# Fitting a minibinder to a Vibrio Arm DNA-binding domain

A tryptophan on a β-strand marks one end of this site on the Arm DNA-binding domain-containing protein of Vibrio parahaemolyticus. Beside it, strands and helices form a largely hydrophobic surface, which an 86-residue minibinder covers with its third and fourth helices. Nothing here is measured: structures and outcomes alike are computed.

Target sequence: MTITERALKSKNNFPTDKPHQDLADGGGLLARFYKSGKISFCYRFRWQGKQAILTIGTYPQVSLKEAREVHREAKKMLARENEHPLLCTMEQA

Starting binder: MSAEEALEKIAKLLEEAKNYSEEELEEKVEEQMKKALESGILEGEIAILFNMLRSYVRASSRSERRIIRAFLLYLLAKAKRRAASQ

Structure prediction before any mutation:
Amino acid sequence: MTITERALKSKNNFPTDKPHQDLADGGGLLARFYKSGKISFCYRFRWQGKQAILTIGTYPQVSLKEAREVHREAKKMLARENEHPLLCTMEQA
Amino acid sequence: MSAEEALEKIAKLLEEAKNYSEEELEEKVEEQMKKALESGILEGEIAILFNMLRSYVRASSRSERRIIRAFLLYLLAKAKRRAASQ
Repeated sequence: MTITERALKSKNNFPTDKPHQDLADGGGLLARFYKSGKISFCYRFRWQGKQAILTIGTYPQVSLKEAREVHREAKKMLARENEHPLLCTMEQA
Repeated sequence: MSAEEALEKIAKLLEEAKNYSEEELEEKVEEQMKKALESGILEGEIAILFNMLRSYVRASSRSERRIIRAFLLYLLAKAKRRAASQ
């Protein structure tokens, strides 16, 4: 199941007693639907054996298209850093 | 606040991050986000950068903070190049 504009506009599709519900887009990208009505795009990934989460932004300030673009670029960067860690080691200064 | 000023503020906070406690840095990031919102520019690329800066401040480990910082620097450089090409 992927994120659609219809899902982003219809909060009634995700009733819950939990503080939030997540709708996955694949590859670790998700939309997090909060009880308050806030919708955030997040990238959940594993880094050096640990789970990490990066908040991309809140819909509609950040569009679905923009969130997907950032997700694609983040995945590419993580792949490069796992093989040839350059940017992380250069941060030491 | 203009978009260019927001980019400069983000870059400065990231450069000076080690000079602040986590609590101080979080307060500074939230202050600038509020200013961006009130100025009508907290959307798209600016919103992405601010939210990623917030993720950087809240990262649970040093290794997580480092990879988020790397991506933030990449996106910030991209945004600055776009602004300079006007």

Each trial makes three replacements in the running best, initially the starting binder.

## Trial 1: Lys18→Pro, Arg66→Ala, Ser85→Ala

These replacements leave predicted binding about the same and are not kept. Binder positions 18 and 85 have no lasting target contact. Alanine gives up Arg66's packing against target Cys88, which suggests that this contact contributes little.

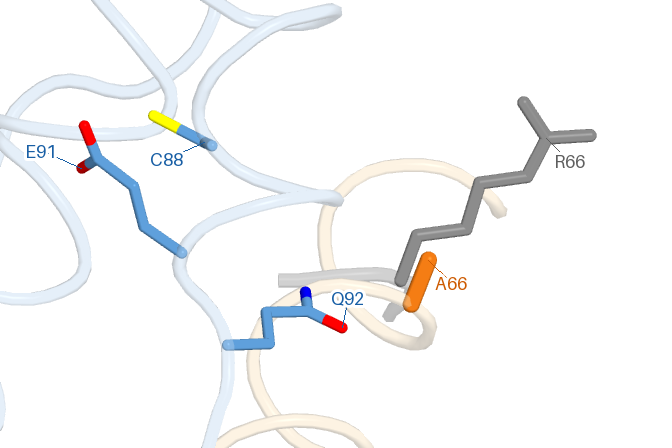
Arg66→Ala, with the old side chain gray, the new one orange, and target Cys88, Glu91 and Gln92 blue. Only one of the repeated predictions is pictured each time, with dashes for its possible hydrogen bonds; the description keeps to bonds found in a majority of the models.

## Trial 2: Ile48→Val, Ala70→Asp, Tyr74→Trp

This set is predicted to impair binding greatly. The binder shifts, taking position 48 from target Val62 and Val70 to Glu73, Ala74 and Met77, while the new aspartate and tryptophan meet target Trp47. Binder Gly44 loses its backbone hydrogen bond to target Gln61. Placing a charge where alanine touched target Leu87 may encourage the move.

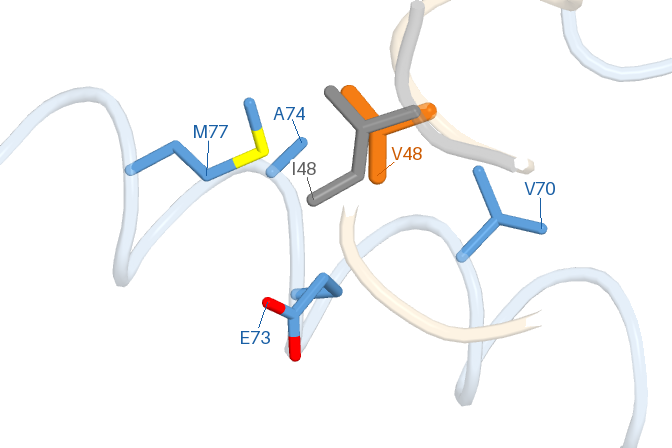
Ile48→Val near target Val70, Ala74 and Met77, with the old binder overlaid on the new pose.

## Trial 3: Ala47→Ser, Met52→Ile, Ile67→Phe

Together these are predicted to improve binding, and all three enter the running best. On helix 4, Phe67 keeps isoleucine's contacts with target Phe45, Trp47 and Leu78, and trades Glu81 and Cys88 for Met77 and Leu87. A ring plausibly suits this partly aromatic pocket, though its effect is not isolated. On helix 3, Ile52 still meets target Leu54, and Ser47 only grazes the surface.

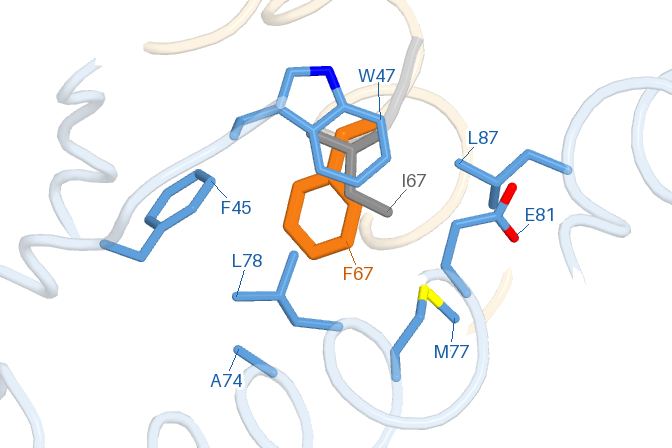
Ile67→Phe among target Phe45, Trp47, Met77, Leu78 and Leu87.

## Trial 4: Ile48→Val, Arg69→His, Lys78→Arg

Predicted binding hardly changes, so the running best stands. Binder Val48 holds target Val62 and Val70 and adds Ile56, so valine need not cause the earlier shift. Binder position 78 switches its salt bridge from target Glu73 to Glu69, and the histidine finds no steady partner.

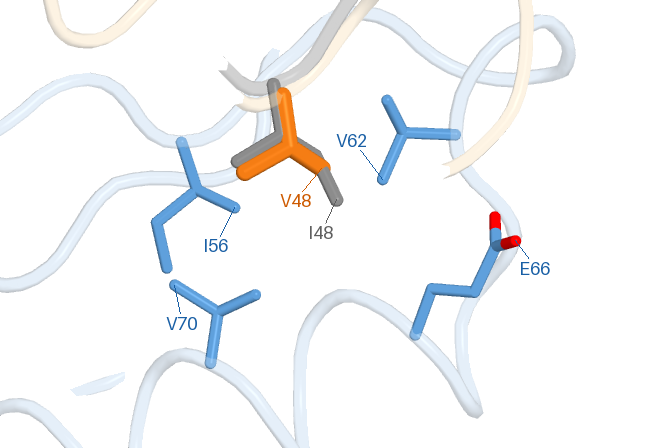
Ile48→Val beside target Ile56, Val62 and Val70.

## Trial 5: Glu43→Leu, Phe67→Ser, Leu73→His

This combination is predicted to impair binding severely, and no reliable complex emerges. Binder positions 43 and 73 had little or no contact, so the likeliest cause is small, polar serine vacating the pocket at target Phe45 and Trp47.

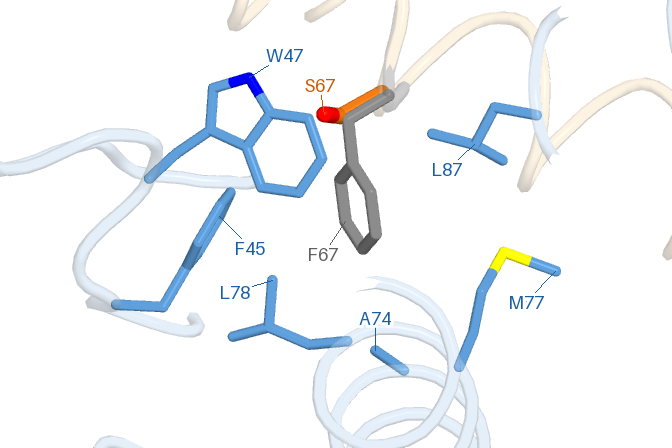
Phe67→Ser, overlaid on the earlier pose, with target Phe45, Trp47 and Leu78.

## Trial 6: Leu37→Tyr, Ile52→Tyr, Phe71→Val

The three are predicted to impair binding sharply, leaving the binder's placement uncertain. Binder Ile52 and Phe71 both rested against target Leu54, whereas Leu37 was peripheral. Enlarging one central side chain while shrinking the other may spoil their joint fit.

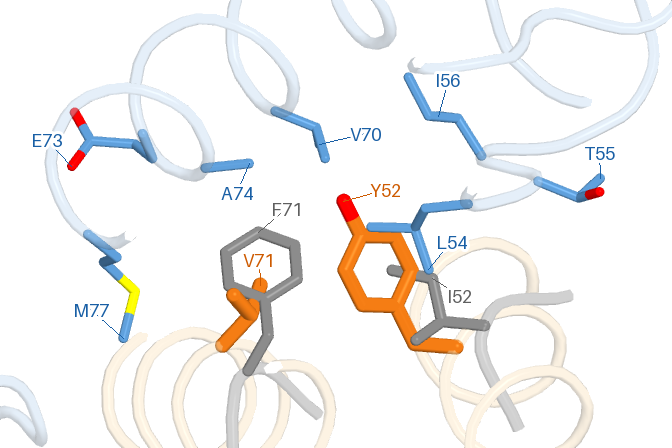
Phe71→Val and Ile52→Tyr with target Leu54, Val70 and Met77.

## Trial 7: Gly44→Tyr, Asn51→Gln, Phe71→Leu

These replacements are predicted to impair binding heavily. In the binder's loop, Tyr44 contacts target Glu66 and Glu69 in place of glycine's backbone bond to Gln61. The glutamine adds target Ile56, while the leucine retains only Ala74 and Met77. Glycine may permit a loop shape that other residues resist.

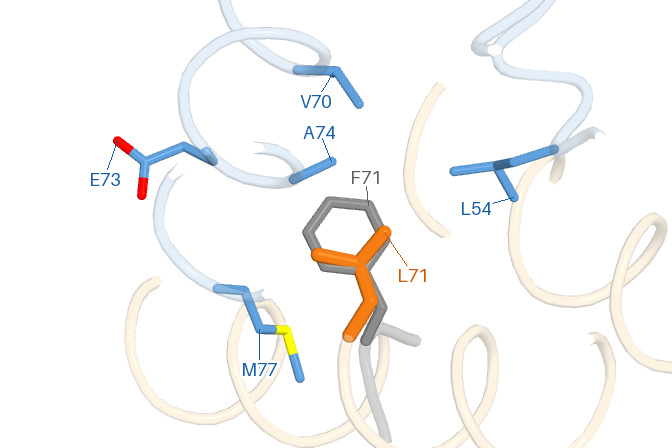
Phe71→Leu facing target Leu54, Ala74 and Met77.

## Trial 8: Glu64→Arg, Phe67→Met, Arg69→Pro

This helix 4 set is predicted to impair binding greatly. With no dependable pose, the reasons are conjecture: proline may break the helix, methionine removes the pocket's ring, and arginine reverses the charge beside target Ala52.

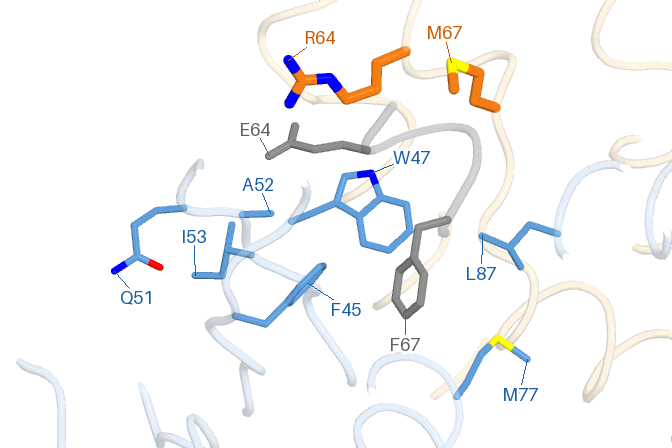
Phe67→Met and Glu64→Arg, overlaid on the earlier pose, near target Phe45, Trp47 and Ala52.

## Trial 9: Glu43→Ser, Ile48→Glu, Ser55→Phe

Together they are predicted to impair binding severely, with no trustworthy docking. Glutamate would bury a charge against target Val62 and Val70. Phenylalanine cannot reproduce binder Ser55's hydrogen bond to the backbone of target Thr55, and may crowd that strand.

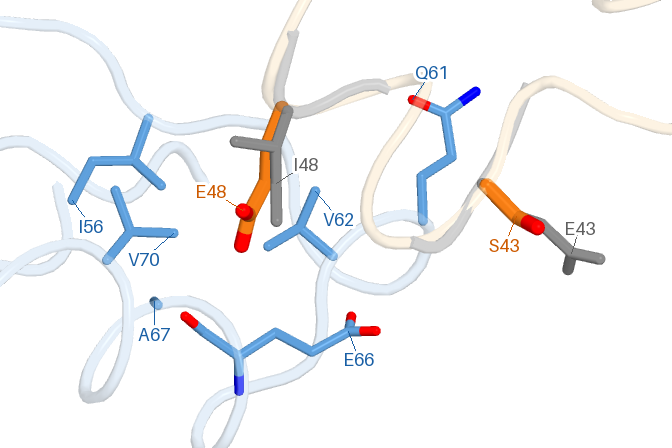
Ile48→Glu and Glu43→Ser, overlaid on the earlier pose, near target Gln61, Val62 and Val70.

## Trial 10: Leu42→Ala, Ile48→Met, Phe67→Tyr

This trio is predicted to impair binding by a wide margin. Binder Tyr67 loses target Leu87 but hydrogen-bonds to the Ala74 backbone. Binder Met48 reaches further, adding target Ile56 and Glu66, and position 42 stays marginal. The contacts do not readily explain the loss, though burying a hydroxyl may be costly.

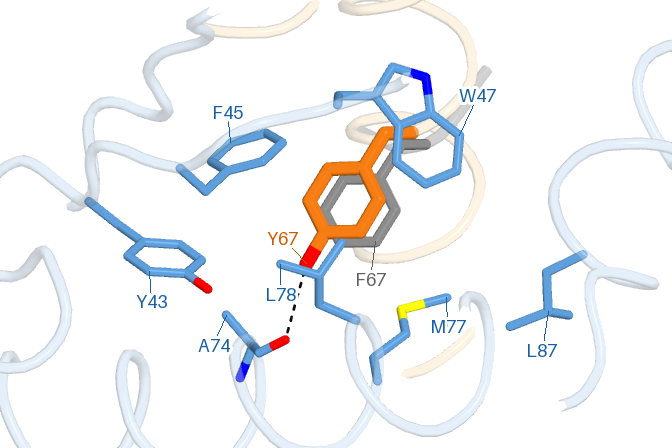
Phe67→Tyr among target Phe45, Trp47, Ala74 and Leu87.

## Trial 11: Gly44→Trp, Ala70→Pro, Tyr74→Ser

These are predicted to impair binding greatly. The tryptophan lies against target Glu66, without the backbone bond to Gln61. Serine loses tyrosine's hydrogen bond to target Glu73 and scarcely reaches Met77, while proline probably strains helix 4.

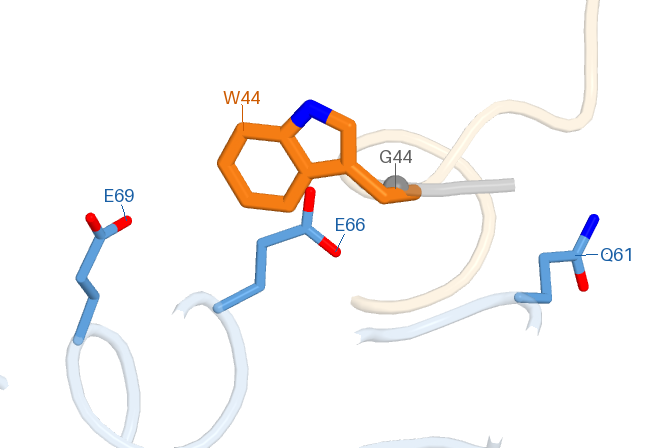
Gly44→Trp near target Gln61, Glu66 and Glu69.

## Trial 12: Gly44→Ser, Ala70→Lys, Leu73→Glu

The set is predicted to impair binding. Binder Lys70 gains a salt bridge to target Glu81, and position 73 remains out of contact. Binder Ser44 hydrogen-bonds to target Glu66 instead of Gln61, hinting that even a small side chain disturbs this loop.

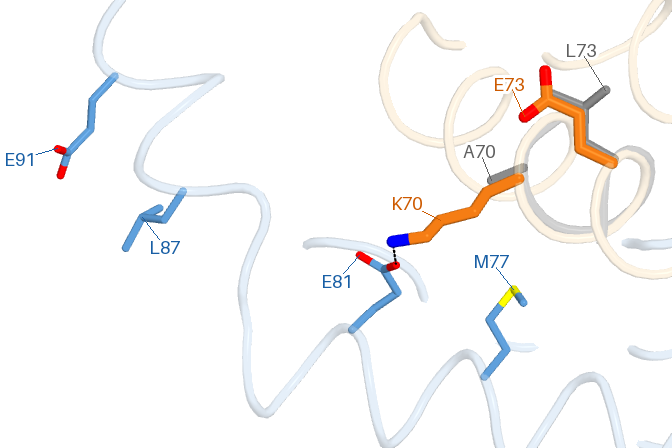
Ala70→Lys and Leu73→Glu with target Met77, Glu81 and Leu87.

## Trial 13: Leu37→Tyr, Phe71→Trp, Leu73→Lys

These replacements are predicted to impair binding sharply. Binder Trp71 keeps target Leu54, Val70, Ala74 and Met77 but loses Glu73. With the other two positions making little or no contact, an oversized indole is a reasonable suspect, although the contacts alone do not show it.

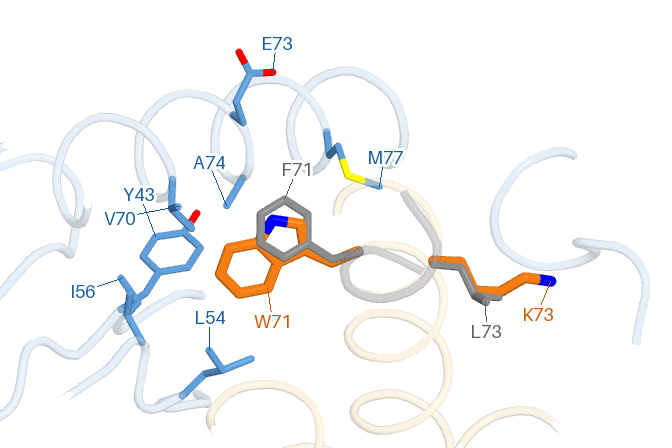
Phe71→Trp and Leu73→Lys with target Leu54, Val70, Ala74 and Met77.

## Trial 14: Glu43→Phe, Phe71→Tyr, Tyr74→Phe

This combination is predicted to impair binding heavily. Binder Tyr71 adds a hydrogen bond to the backbone of target Val70, position 74 loses target Glu73, and position 43 settles against target Gln61. In effect, a hydroxyl moves from a charged partner into greasy surroundings, probably a poor trade.

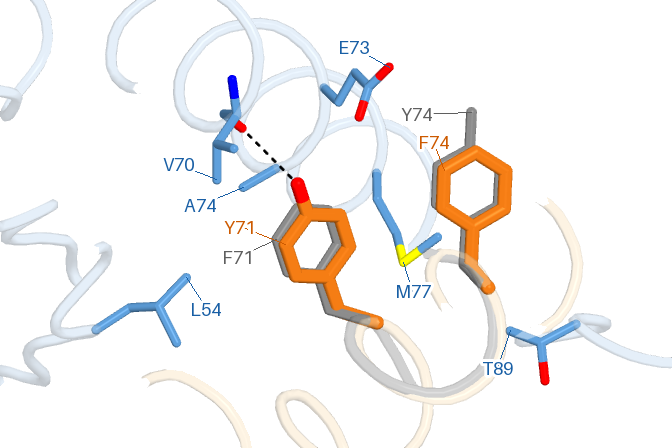
Phe71→Tyr and Tyr74→Phe beside target Val70, Glu73 and Met77.

## Trial 15: Ser63→Tyr, Glu64→Ser, Ala70→Tyr

Predicted binding stays roughly level, and nothing is carried forward. Binder Tyr63 replaces hydrogen bonds to target Trp47 and Gln48 with packing, and binder Tyr70 hydrogen-bonds to target Glu91. Losses may offset this: position 64 draws back from target Ala52, and binder Phe67 loses target Trp47.

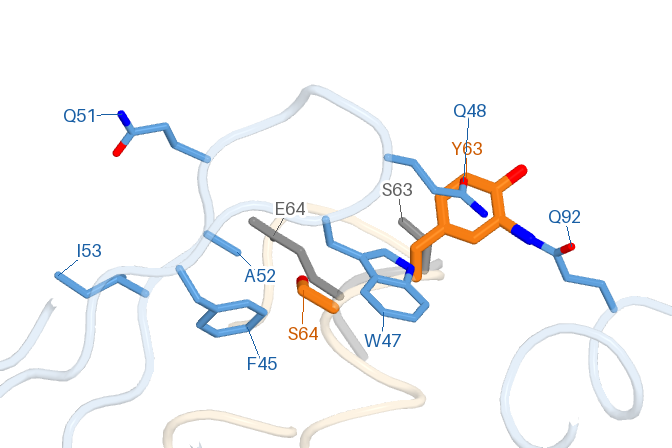
Ser63→Tyr and Glu64→Ser near target Trp47, Gln48 and Ala52.

## Trial 16: Ile48→Leu, Ile52→Met, Ile68→Thr

Replacing these isoleucines is predicted to impair binding greatly. The leucine loses target Val62, the methionine moves from target Leu54 to Ile56, and threonine offers Leu54 a more polar partner. The loop's backbone bond to target Gln61 also disappears, suggesting that side-chain shape here helps seat the whole binder.

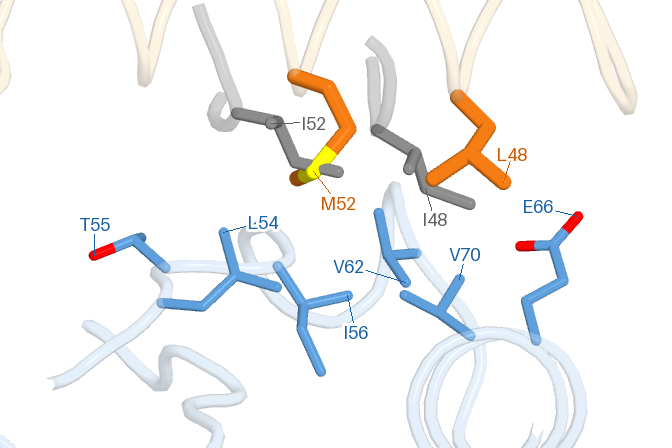
Ile48→Leu and Ile52→Met with target Leu54, Ile56, Val62 and Val70.

## Trial 17: Glu45→Asn, Phe71→Ile, Leu73→Glu

This set is predicted to improve binding and becomes the running best. Binder Ile71 touches only target Ala74 and Met77, and neither of the other new residues has a steady partner. Binder Ser47 gains a hydrogen bond to target Gln61, binder Ser63 switches its backbone bond from target Trp47 to Glu91, and binder Lys78 loses its salt bridge.

Isoleucine may let the helix settle differently, and asparagine may relieve repulsion near target Glu66. Leucine made the same contacts in trial 7, so those contacts alone cannot explain the gain.

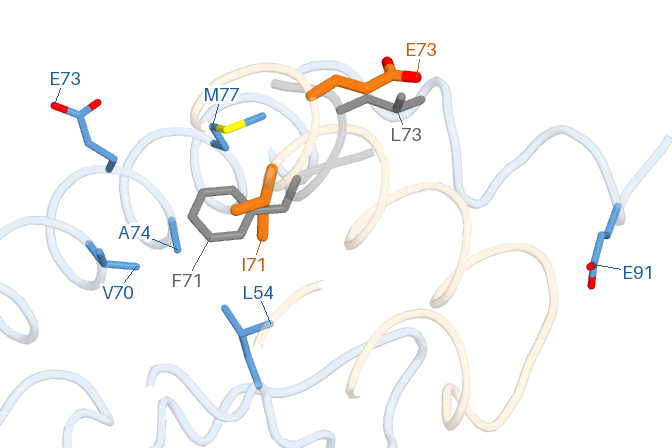
Phe71→Ile and Leu73→Glu with target Leu54, Ala74, Met77 and Glu91.

## Trial 18: Glu43→Lys, Arg66→Ala, Ile71→Phe

The three are predicted to impair binding. Phenylalanine recovers its wider contacts and binder Lys78 its salt bridge, while position 43 remains peripheral. However, alanine removes Arg66's hydrogen bond to the backbone of target Leu87, and binder Ser63 loses bonds to target Trp47 and Glu91. Either helix 4 replacement could be responsible.

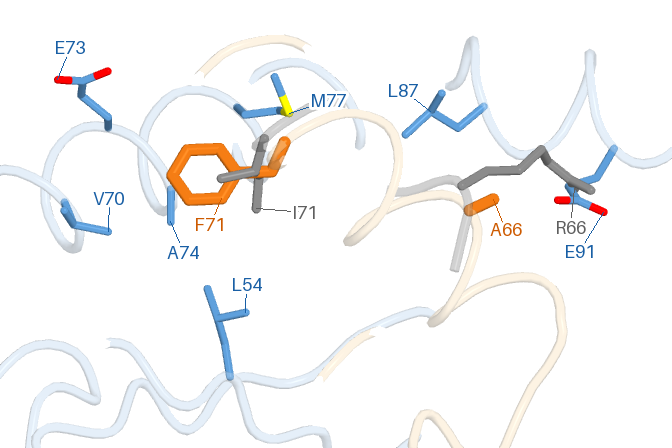
Ile71→Phe and Arg66→Ala with target Leu54, Met77, Leu87 and Glu91.

## What the target wants

The best design comes from trial 17 and is predicted to bind far better than the start. It carries Glu45→Asn, Ala47→Ser, Met52→Ile, Ile67→Phe, Phe71→Ile and Leu73→Glu.

Final binder: MSAEEALEKIAKLLEEAKNYSEEELEEKVEEQMKKALESGILEGNISILFNILRSYVRASSRSERRFIRAILEYLLAKAKRRAASQ

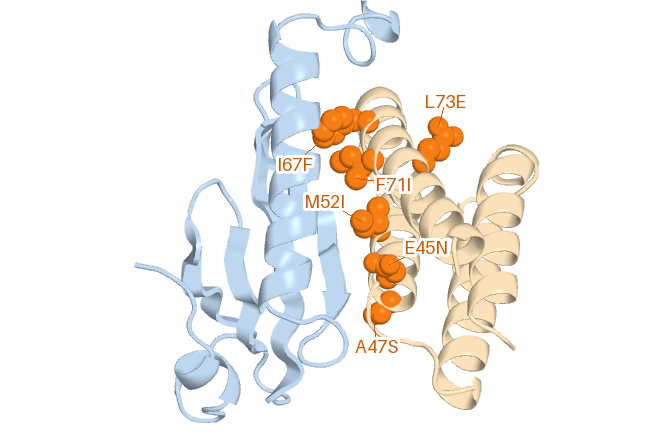
The final complex, with the target pale blue, the binder pale orange and the replaced side chains as orange spheres.

Because replacements come in groups, preferences at single positions are inferences. The predictions favor a hydrophobic center: binder Phe67 in the pocket at target Phe45 and Trp47, isoleucines 52 and 68 over target Leu54, Ile71 against target Ala74 and Met77, and isoleucine or valine at 48 against target Val62 and Val70.

Around it, they favor hydrogen bonds from binder Gly44 and Ser47 to target Gln61, from Ser55 and Arg66 to the target backbone, and from Tyr74 to target Glu73. Binder positions 63 and 64 appear more forgiving. The predictions disfavor a side chain at 44, polar groups in the center, larger rings at 71 and proline within helix 4, and added contacts do not reliably make up for these.